# Shaping a minibinder for an anti-sigma factor antagonist

Our target is an anti-sigma factor antagonist from the PVC group of bacteria, or possibly one domain of it. The site we will look at is mostly helical, with a few adjoining loop residues.

Here is the target: MRECVITREQKDHLDILHLDGSLDAYSFPKLESALNELRETKRHHVILDCASLDYISSAALGALIGFARRSREQKGDLKLARLSPKIFNIVELLGFHKILDIFSDIDQAIRKFA

And here is our starting minibinder, 79 residues long: SSSDERYDRFFLREFKEAQLELVDERIEGFSPGKREAIRARLSGKIDEMARFLEKNPVFDIDDVLRFVDEQRAVYEEYR

Here is the predicted structure of the unmutated complex.
């Protein structure tokens, strides 16, 4: 199973995390650490770019939901962009599209923070 | 940290809430008595599914589709 490479792009008050690979029980701590660092430095406007994300585990989904809720308490959000049809279908079947804010492209996610 | 983490309890609560919201949307077309019965049955299935997802941190779409099919079977019983 592929590692997950996470690269951060800071853009004014936004942070974009580009996810490349798979988020499973082995790799999700890396994502959790990145999200925790953002929270600890008061960065509450985050976009996950999922264009290269091949897989996501329940552990990773839970972490994303948790971060989104905490970000909203600070008047921010965690938004997901460019989920593959396969992963989006899983998210929809689980009902998480009602909890997570999901966009087909990054520019739409950026505009929704404005 | 790993077995009793906030993630597990948070995930279970959020998942159950989202699933029940979907159930409430789908049962609007049933009579009040049927709505109550369906909701009770599916609440049990949702608990089972949450437990499965908690114990299986690596899952695929087939596991999710299986649980969705179980829910569909409940709806069909009441039609």
């Amino acid at each position: 199973m592929r590692e997950c490479v996470i690269t951060r792009e800071q853009k004014d008050h936004l942070d974009i995390l580009h996810l490349d690979g798979s988020l499973d029980a082995y790799s999700f701590p890396k994502l959790e650490s990145a999200l925790n660092e953002l929270r600890e430095t008061k960065r509450h406007h985050v976009i996950l770019d999922c264009a290269s994300l091949d897989y996501i585990s329940s552990a990773a989904l839970g972490a994303l939901i948790g971060f989104a809720r905490r970000s909203r308490e600070q008047k921010g959000d965690l938004k997901l962009a460019r989920l593959s049809p396969k992963i989006f279908n899983i998210v929809e079947l689980l009902g998480f599209h009602k909890i997570l804010d999901i966009f087909s492209d990054i520019d739409q996610a950026i505009r929704k923070f404005a | 940290s790993s077995s009793d983490e906030r993630y597990d309890r948070f995930f279970l609560r959020e998942f159950k809430e989202a699933q029940l919201e979907l159930v409430d949307e789908r049962i609007e077309g049933f009579s009040p008595g049927k709505r109550e019965a369906i909701r009770a049955r599916l609440s049990g299935k949702i608990d089972e599914m949450a437990r499965f997802l908690e114990k299986n941190p690596v899952f695929d779409i087939d596991d999710v589709l299986r649980f969705v099919d179980e829910q569909r079977a409940v709806y069909e019983e009441y039609r």

Every structure and outcome you will see is computed rather than measured, and comes from comparing predicted interfaces. We judge each mutant against the best design so far, which I call the template, and carry its substitutions forward only if it ranks higher.

## F11->Q

Carrying F11->Q, the binder is predicted to attach less firmly, so the start remains our template. This position is in the binder's first helix. Neither design settles into a reliable pose, so contacts cannot tell us why.

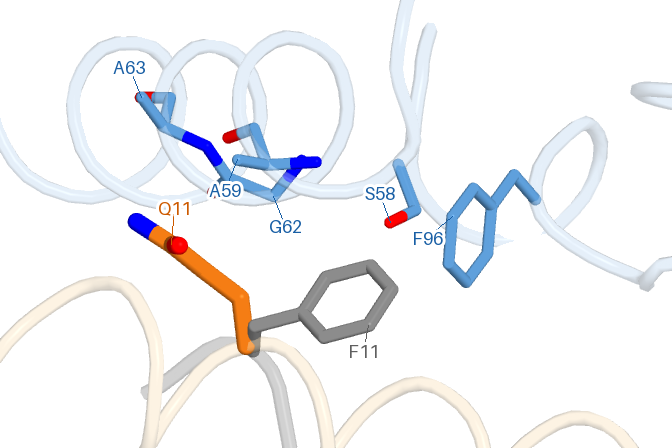
F11->Q, with the old side chain gray, the new one orange, and target residues, including S58, G62 and F96, blue. These views use one predicted model apiece and draw its polar contacts as dashes; the discussion ignores those that don't recur across predictions.

## F59->L

F59->L: a better binder in the prediction, and our new template. We now have a pose to read, in which this loop leucine rests against target S57, S58, I90 and L94. Perhaps it fits where the larger, rigid ring could not.

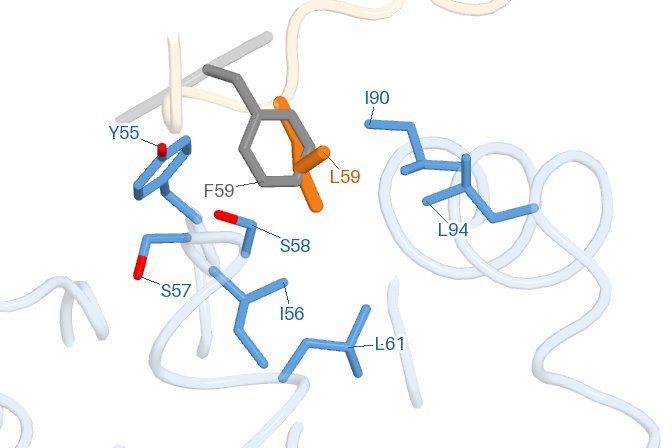
F59->L with target S57, S58, I90 and L94.

## F11->I and E14->W

Together, F11->I and E14->W reduce predicted affinity, and we keep the template. There, binder F11 lies against target S58, G62 and F96, while binder E14 touches target I65 and F96 and makes a salt bridge to R69. The mutant has no dependable pose, and we cannot divide the blame.

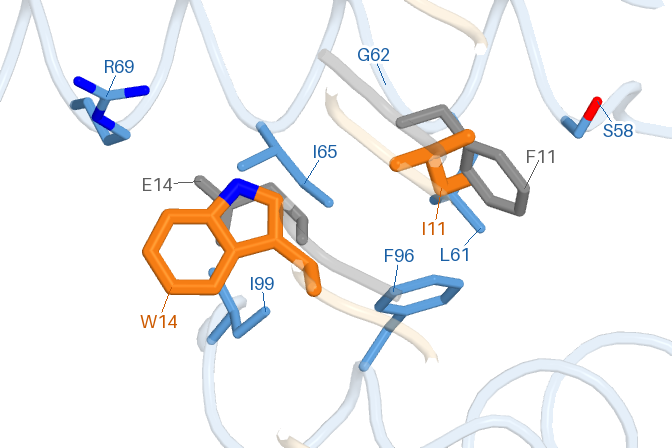
F11->I and E14->W with target G62, I65, R69 and F96.

## P57->E

P57->E, placed in the template, leaves predicted binding about where it was, and is not kept. The loop proline's backbone hydrogen-bonds to target S58, whereas glutamate only grazes target Y55. Those bonds appear dispensable.

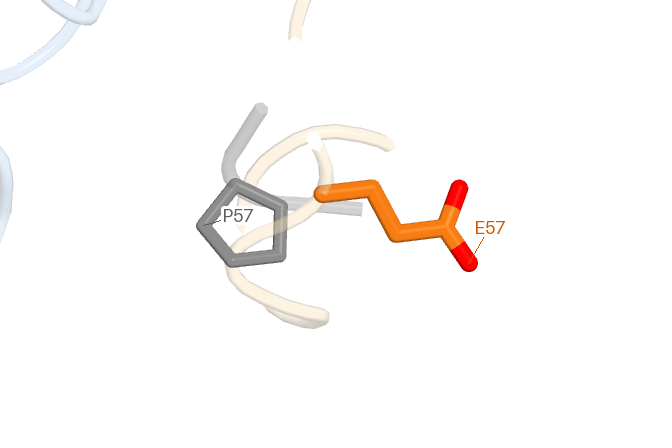
P57->E, with the old binder overlaid on the new pose.

## Y7->F

The Y7->F mutant is modelled as a worse binder, so tyrosine stays. From the first helix, it touches target E32 and A63 and hydrogen-bonds to E32. Phenylalanine, lacking the hydroxyl, lies against target A59 instead. I infer that a polar tip is useful near this acidic residue.

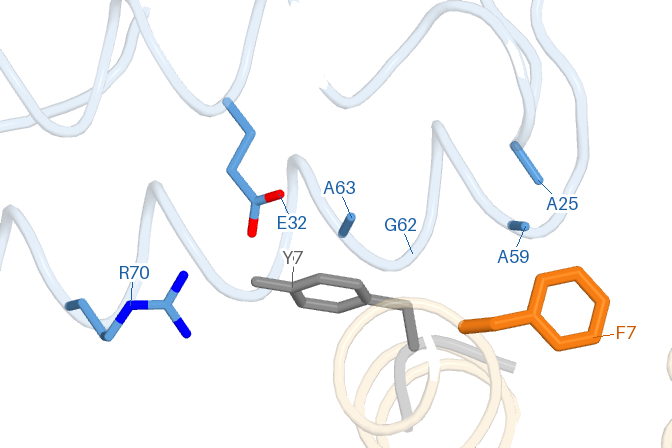
Y7->F with target E32, A59 and A63.

## A18->R and I61->A

Carrying A18->R and I61->A, the binder is expected to be about as strong as the template, which stays. In the first helix, alanine touches target G95 and F96. Arginine hydrogen-bonds to the G95 backbone and reaches target F96, K98 and I99, but brings its positive charge near K98. Meanwhile, trimming I61 in the binder's third helix loosens contact with target I90. Gains and losses may cancel.

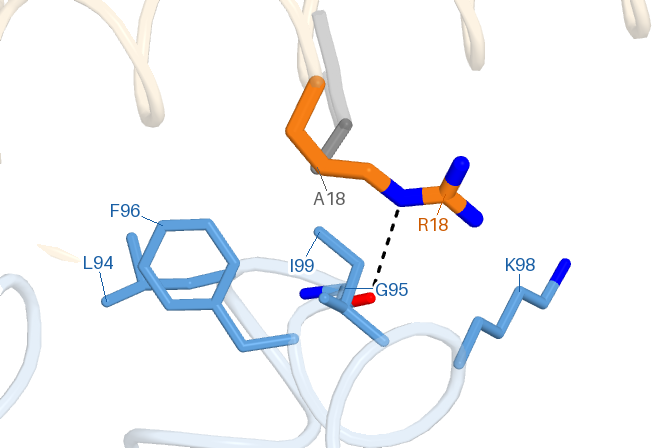
A18->R with target G95, F96, K98 and I99.

## E14->L and F15->W

With E14->L and F15->W, the binder is predicted to attach far less firmly, and we keep neither. No reliable pose remains. Leucine cannot replace the salt bridge to target R69, and tryptophan may be too large for phenylalanine's place against target L94 and F96. Either could contribute.

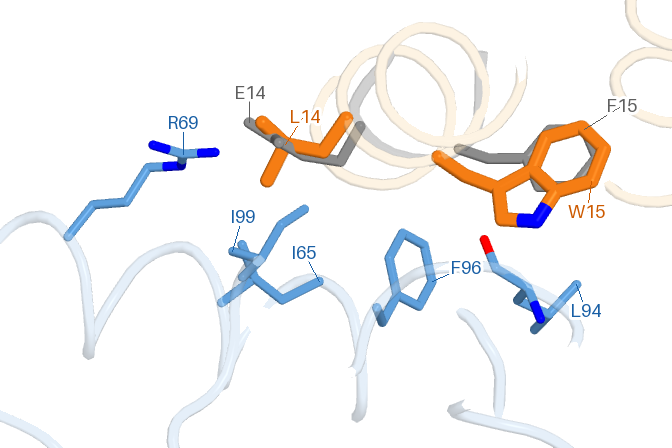
E14->L and F15->W overlaid on the earlier pose, with target I65, R69, L94 and F96.

## E21->R

E21->R: essentially no change in predicted binding, and no change of template. This first-helix glutamate only brushes target K98, and arginine finds no lasting partner, which may be why reversing the charge matters so little.

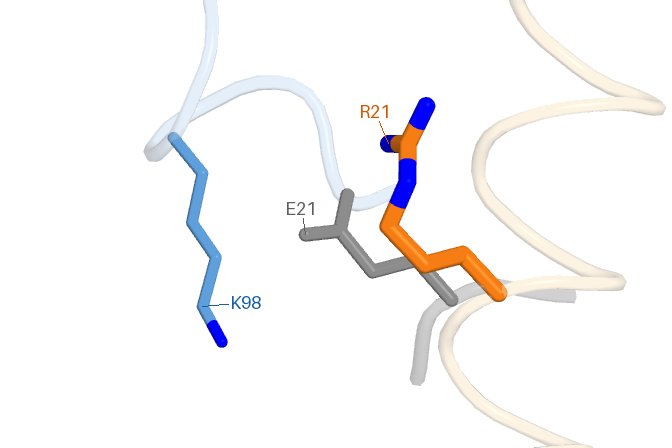
E21->R with target K98.

## F11->T

The F11->T substitution sharply reduces predicted affinity and is dropped. The pose becomes uncertain. A small, polar threonine probably cannot cover the surface that the ring spans across target S58, G62 and F96.

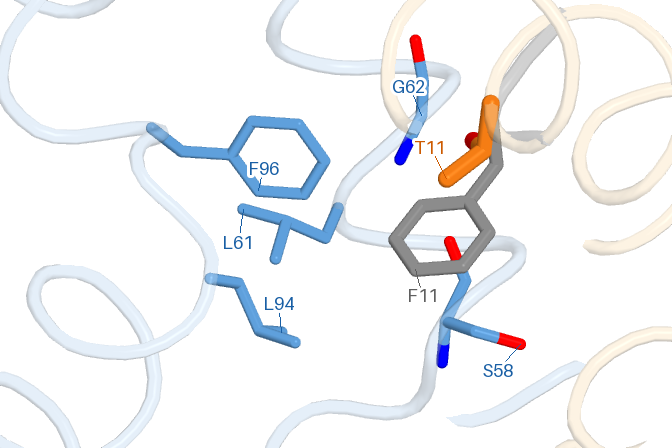
F11->T overlaid on the earlier pose, with target S58, G62 and F96.

## V64->L

V64->L gives a large favorable shift in predicted binding, and joins the template. Valine in the third helix already touches target L93 and L94; leucine, one carbon larger, also reaches I90. Binder F11 shifts too, leaving target G62 for L61 and L94. The likely benefit is a better-filled hydrophobic patch.

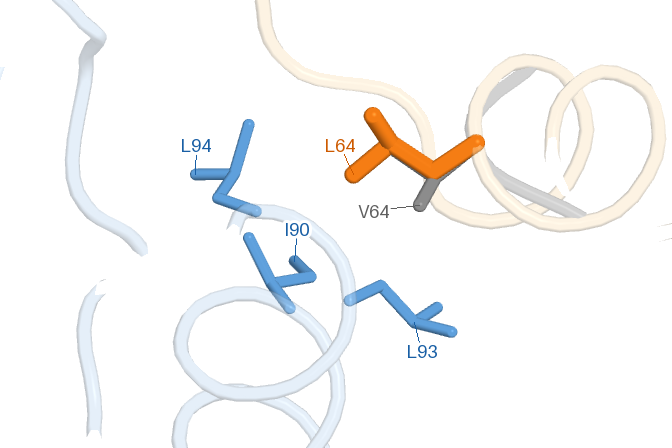
V64->L with target I90, L93 and L94.

## D4->W

The D4->W mutant is a better predicted binder and becomes the template. Near the beginning of the first helix, aspartate scarcely reaches target A25, F28 and A59. Tryptophan lies against all of them, plus D24 and A60, so its broad ring plausibly buries more of this largely nonpolar surface.

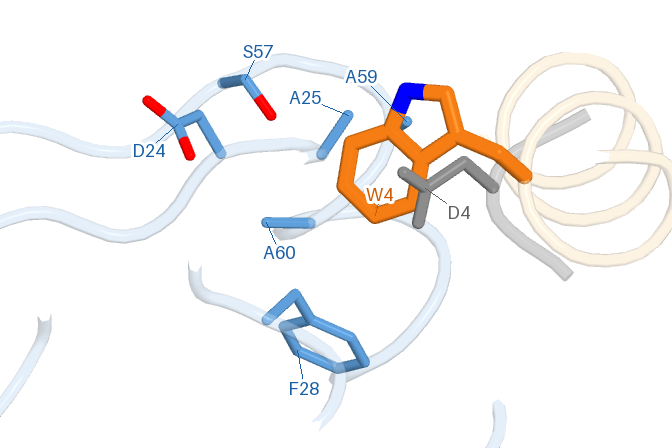
D4->W with target D24, A25, F28, A59 and A60.

## D8->Y and L22->Q

Carrying D8->Y and L22->Q, both in the first helix, the binder is predicted to be about as strong as before, so neither is kept. Tyrosine makes fuller contact than aspartate with target S58 and A59, while glutamine has less contact than leucine with target K98. The effects may offset each other, or both may be small.

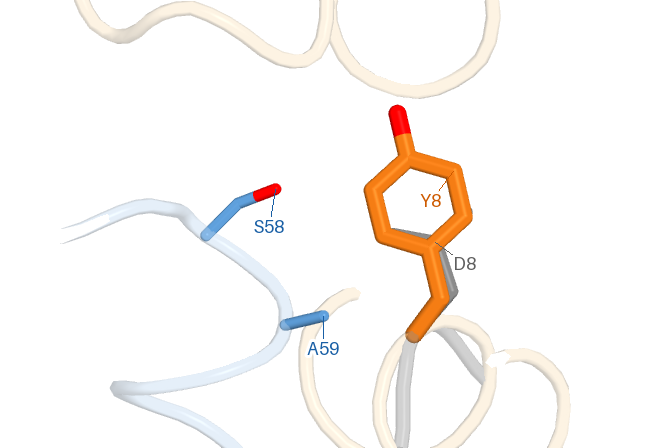
D8->Y with target S58 and A59.

## Q19->D

With Q19->D, the binder is expected to attach far less firmly, so glutamine stays. From the first helix, it hydrogen-bonds to the backbone of target L93 and L94. Aspartate is shorter, and its charged side chain cannot donate hydrogen bonds. The mutant adopts a different pose, with aspartate beside target Y55, S57 and S58, suggesting that glutamine helps position the binder.

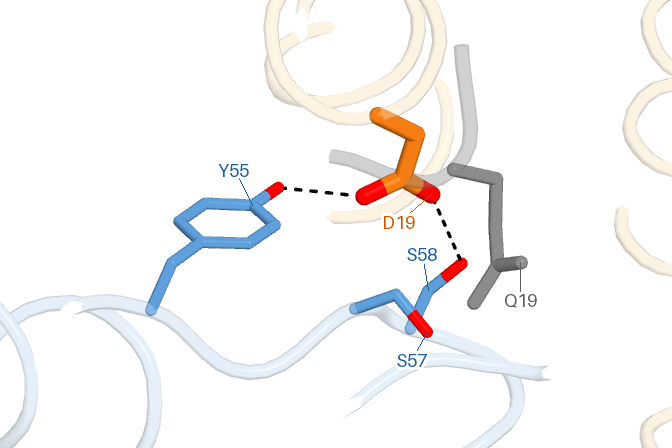
Q19->D, with the old binder overlaid on the new pose, beside target Y55, S57 and S58.

## L53->S

L53->S: a far worse binder in the prediction, and we leave it behind. This second-helix leucine only grazes target L94, and serine makes no stable contact, so direct contacts hardly explain the size of the loss. Leucine may support the binder's own fold; notice that binder F11 also loses its contact with target L94.

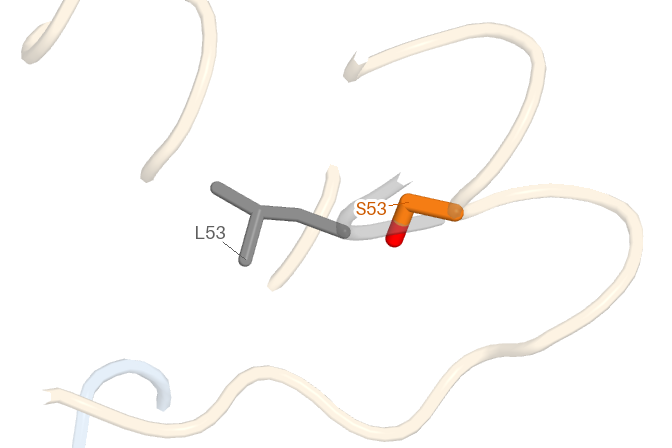
L53->S, with the old binder overlaid on the new pose.

## F11->H

The F11->H substitution greatly reduces computed affinity, and the template stands. Phenylalanine touches target S58, L94 and F96, but histidine sits against A59 and A63 in a shifted pose, and binder W4 loses much of its packing. A ring alone seems insufficient: the size and hydrophobicity of phenylalanine probably both count.

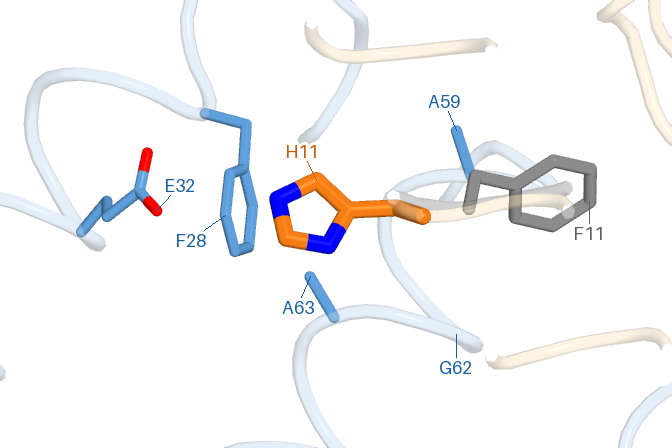
F11->H, with the old binder overlaid on the new pose, beside target F28, A59 and A63.

## W4->E and D8->S

W4->E and D8->S, placed in the template, shift predicted binding favorably, and we carry both forward. Glutamate keeps tryptophan's contacts with target A25, F28 and A59 but gives up D24 and A60. Serine, like aspartate, just brushes target S58 and A59. Binder Y7 even loses its hydrogen bond to target E32, although binder F11 regains target L61. These contacts do not readily explain the gain, and neither substitution can take the credit alone.

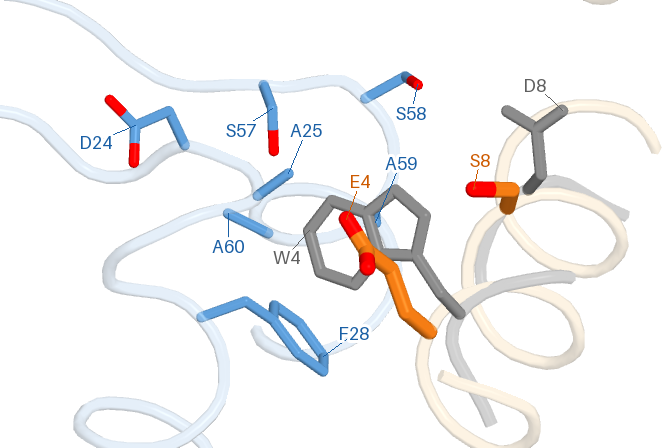
W4->E and D8->S with target A25, F28, S58 and A59.

## E14->A

The E14->A mutant is modelled as about as good a binder as the template, which we retain. Alanine still touches target I65 and F96 but loses the salt bridge to R69. Binder E17, one helical turn along, takes over that pairing and may compensate.

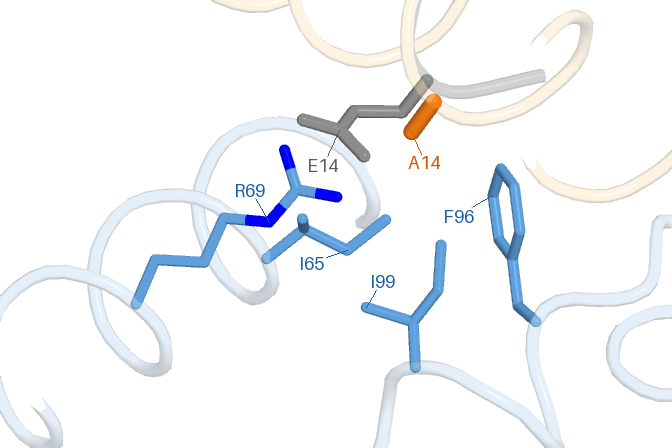
E14->A with target I65, R69 and F96.

## Y7->R

Carrying Y7->R, the binder is predicted to be much the same in strength, so we keep tyrosine. Arginine preserves the contacts with target F28, A59 and A63 and adds a salt bridge to E32, while binder S3 loses its hydrogen bond there. Like tyrosine, and unlike phenylalanine, it offers both a packing surface and a polar tip, which may explain the tolerance.

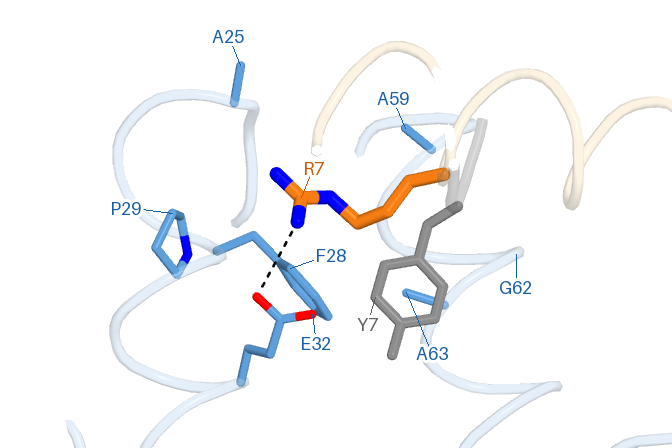
Y7->R with target F28, E32, A59 and A63.

## L22->D

With L22->D, the binder is expected to attach about as firmly, and the template is unchanged. Leucine rests against target K98, while aspartate scarcely reaches it. An opposite charge nearby does not guarantee a salt bridge.

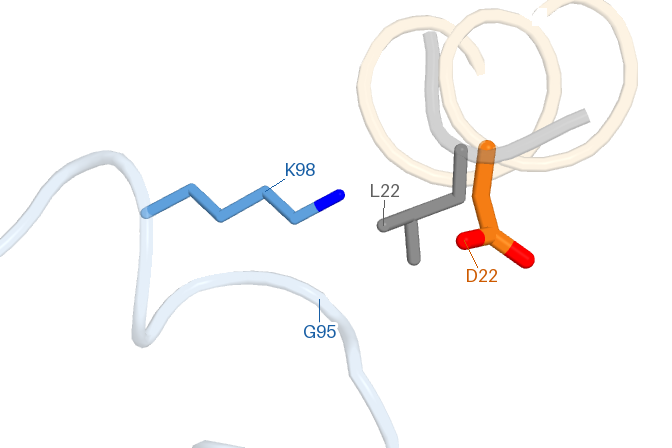
L22->D with target G95 and K98.

## What this target asks of a binder

The best design overall carries D4->E, D8->S, F59->L and V64->L, and is predicted to bind far better than the start, with a confidently modelled interface.

Here is its sequence: SSSEERYSRFFLREFKEAQLELVDERIEGFSPGKREAIRARLSGKIDEMARFLEKNPVLDIDDLLRFVDEQRAVYEEYR

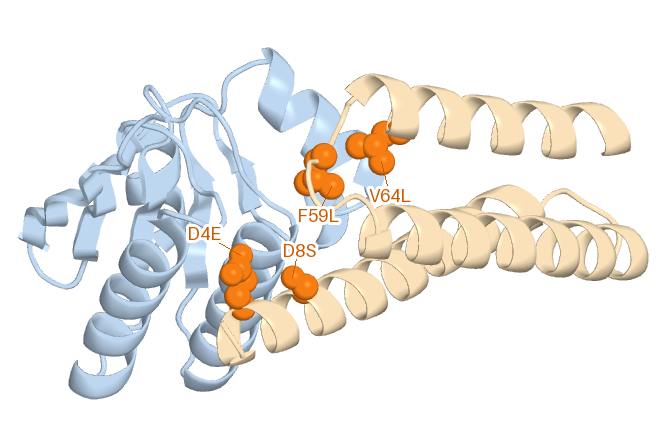
The final complex, with the target pale blue, the binder pale orange, and side chains that differ from the start as orange spheres.

So what do the predictions favor? First, a hydrophobic center. Binder F11 and F15 cover target L94 and F96, while leucines at binder positions 59 and 64 meet target I90, with position 64 also covering L93 and L94. Beside them, the predictions favor glutamine at binder position 19, bonded to the target backbone, and leucine at 53, probably as structural support.

The edges allow more choice. Binder position 7 does equally well with tyrosine or arginine near target E32. Position 4 favors tryptophan over aspartate, and glutamate does better still when paired with serine at 8. Positions 21, 22 and 57 tolerate the charged replacements tried, and 14 accepts alanine, with a neighboring glutamate pairing with target R69.

Finally, the predictions tell us what to avoid in the binder: smaller or more polar residues at 11, aspartate at 19, serine at 53, phenylalanine at 7 or 59, and leucine at 14 combined with tryptophan at 15.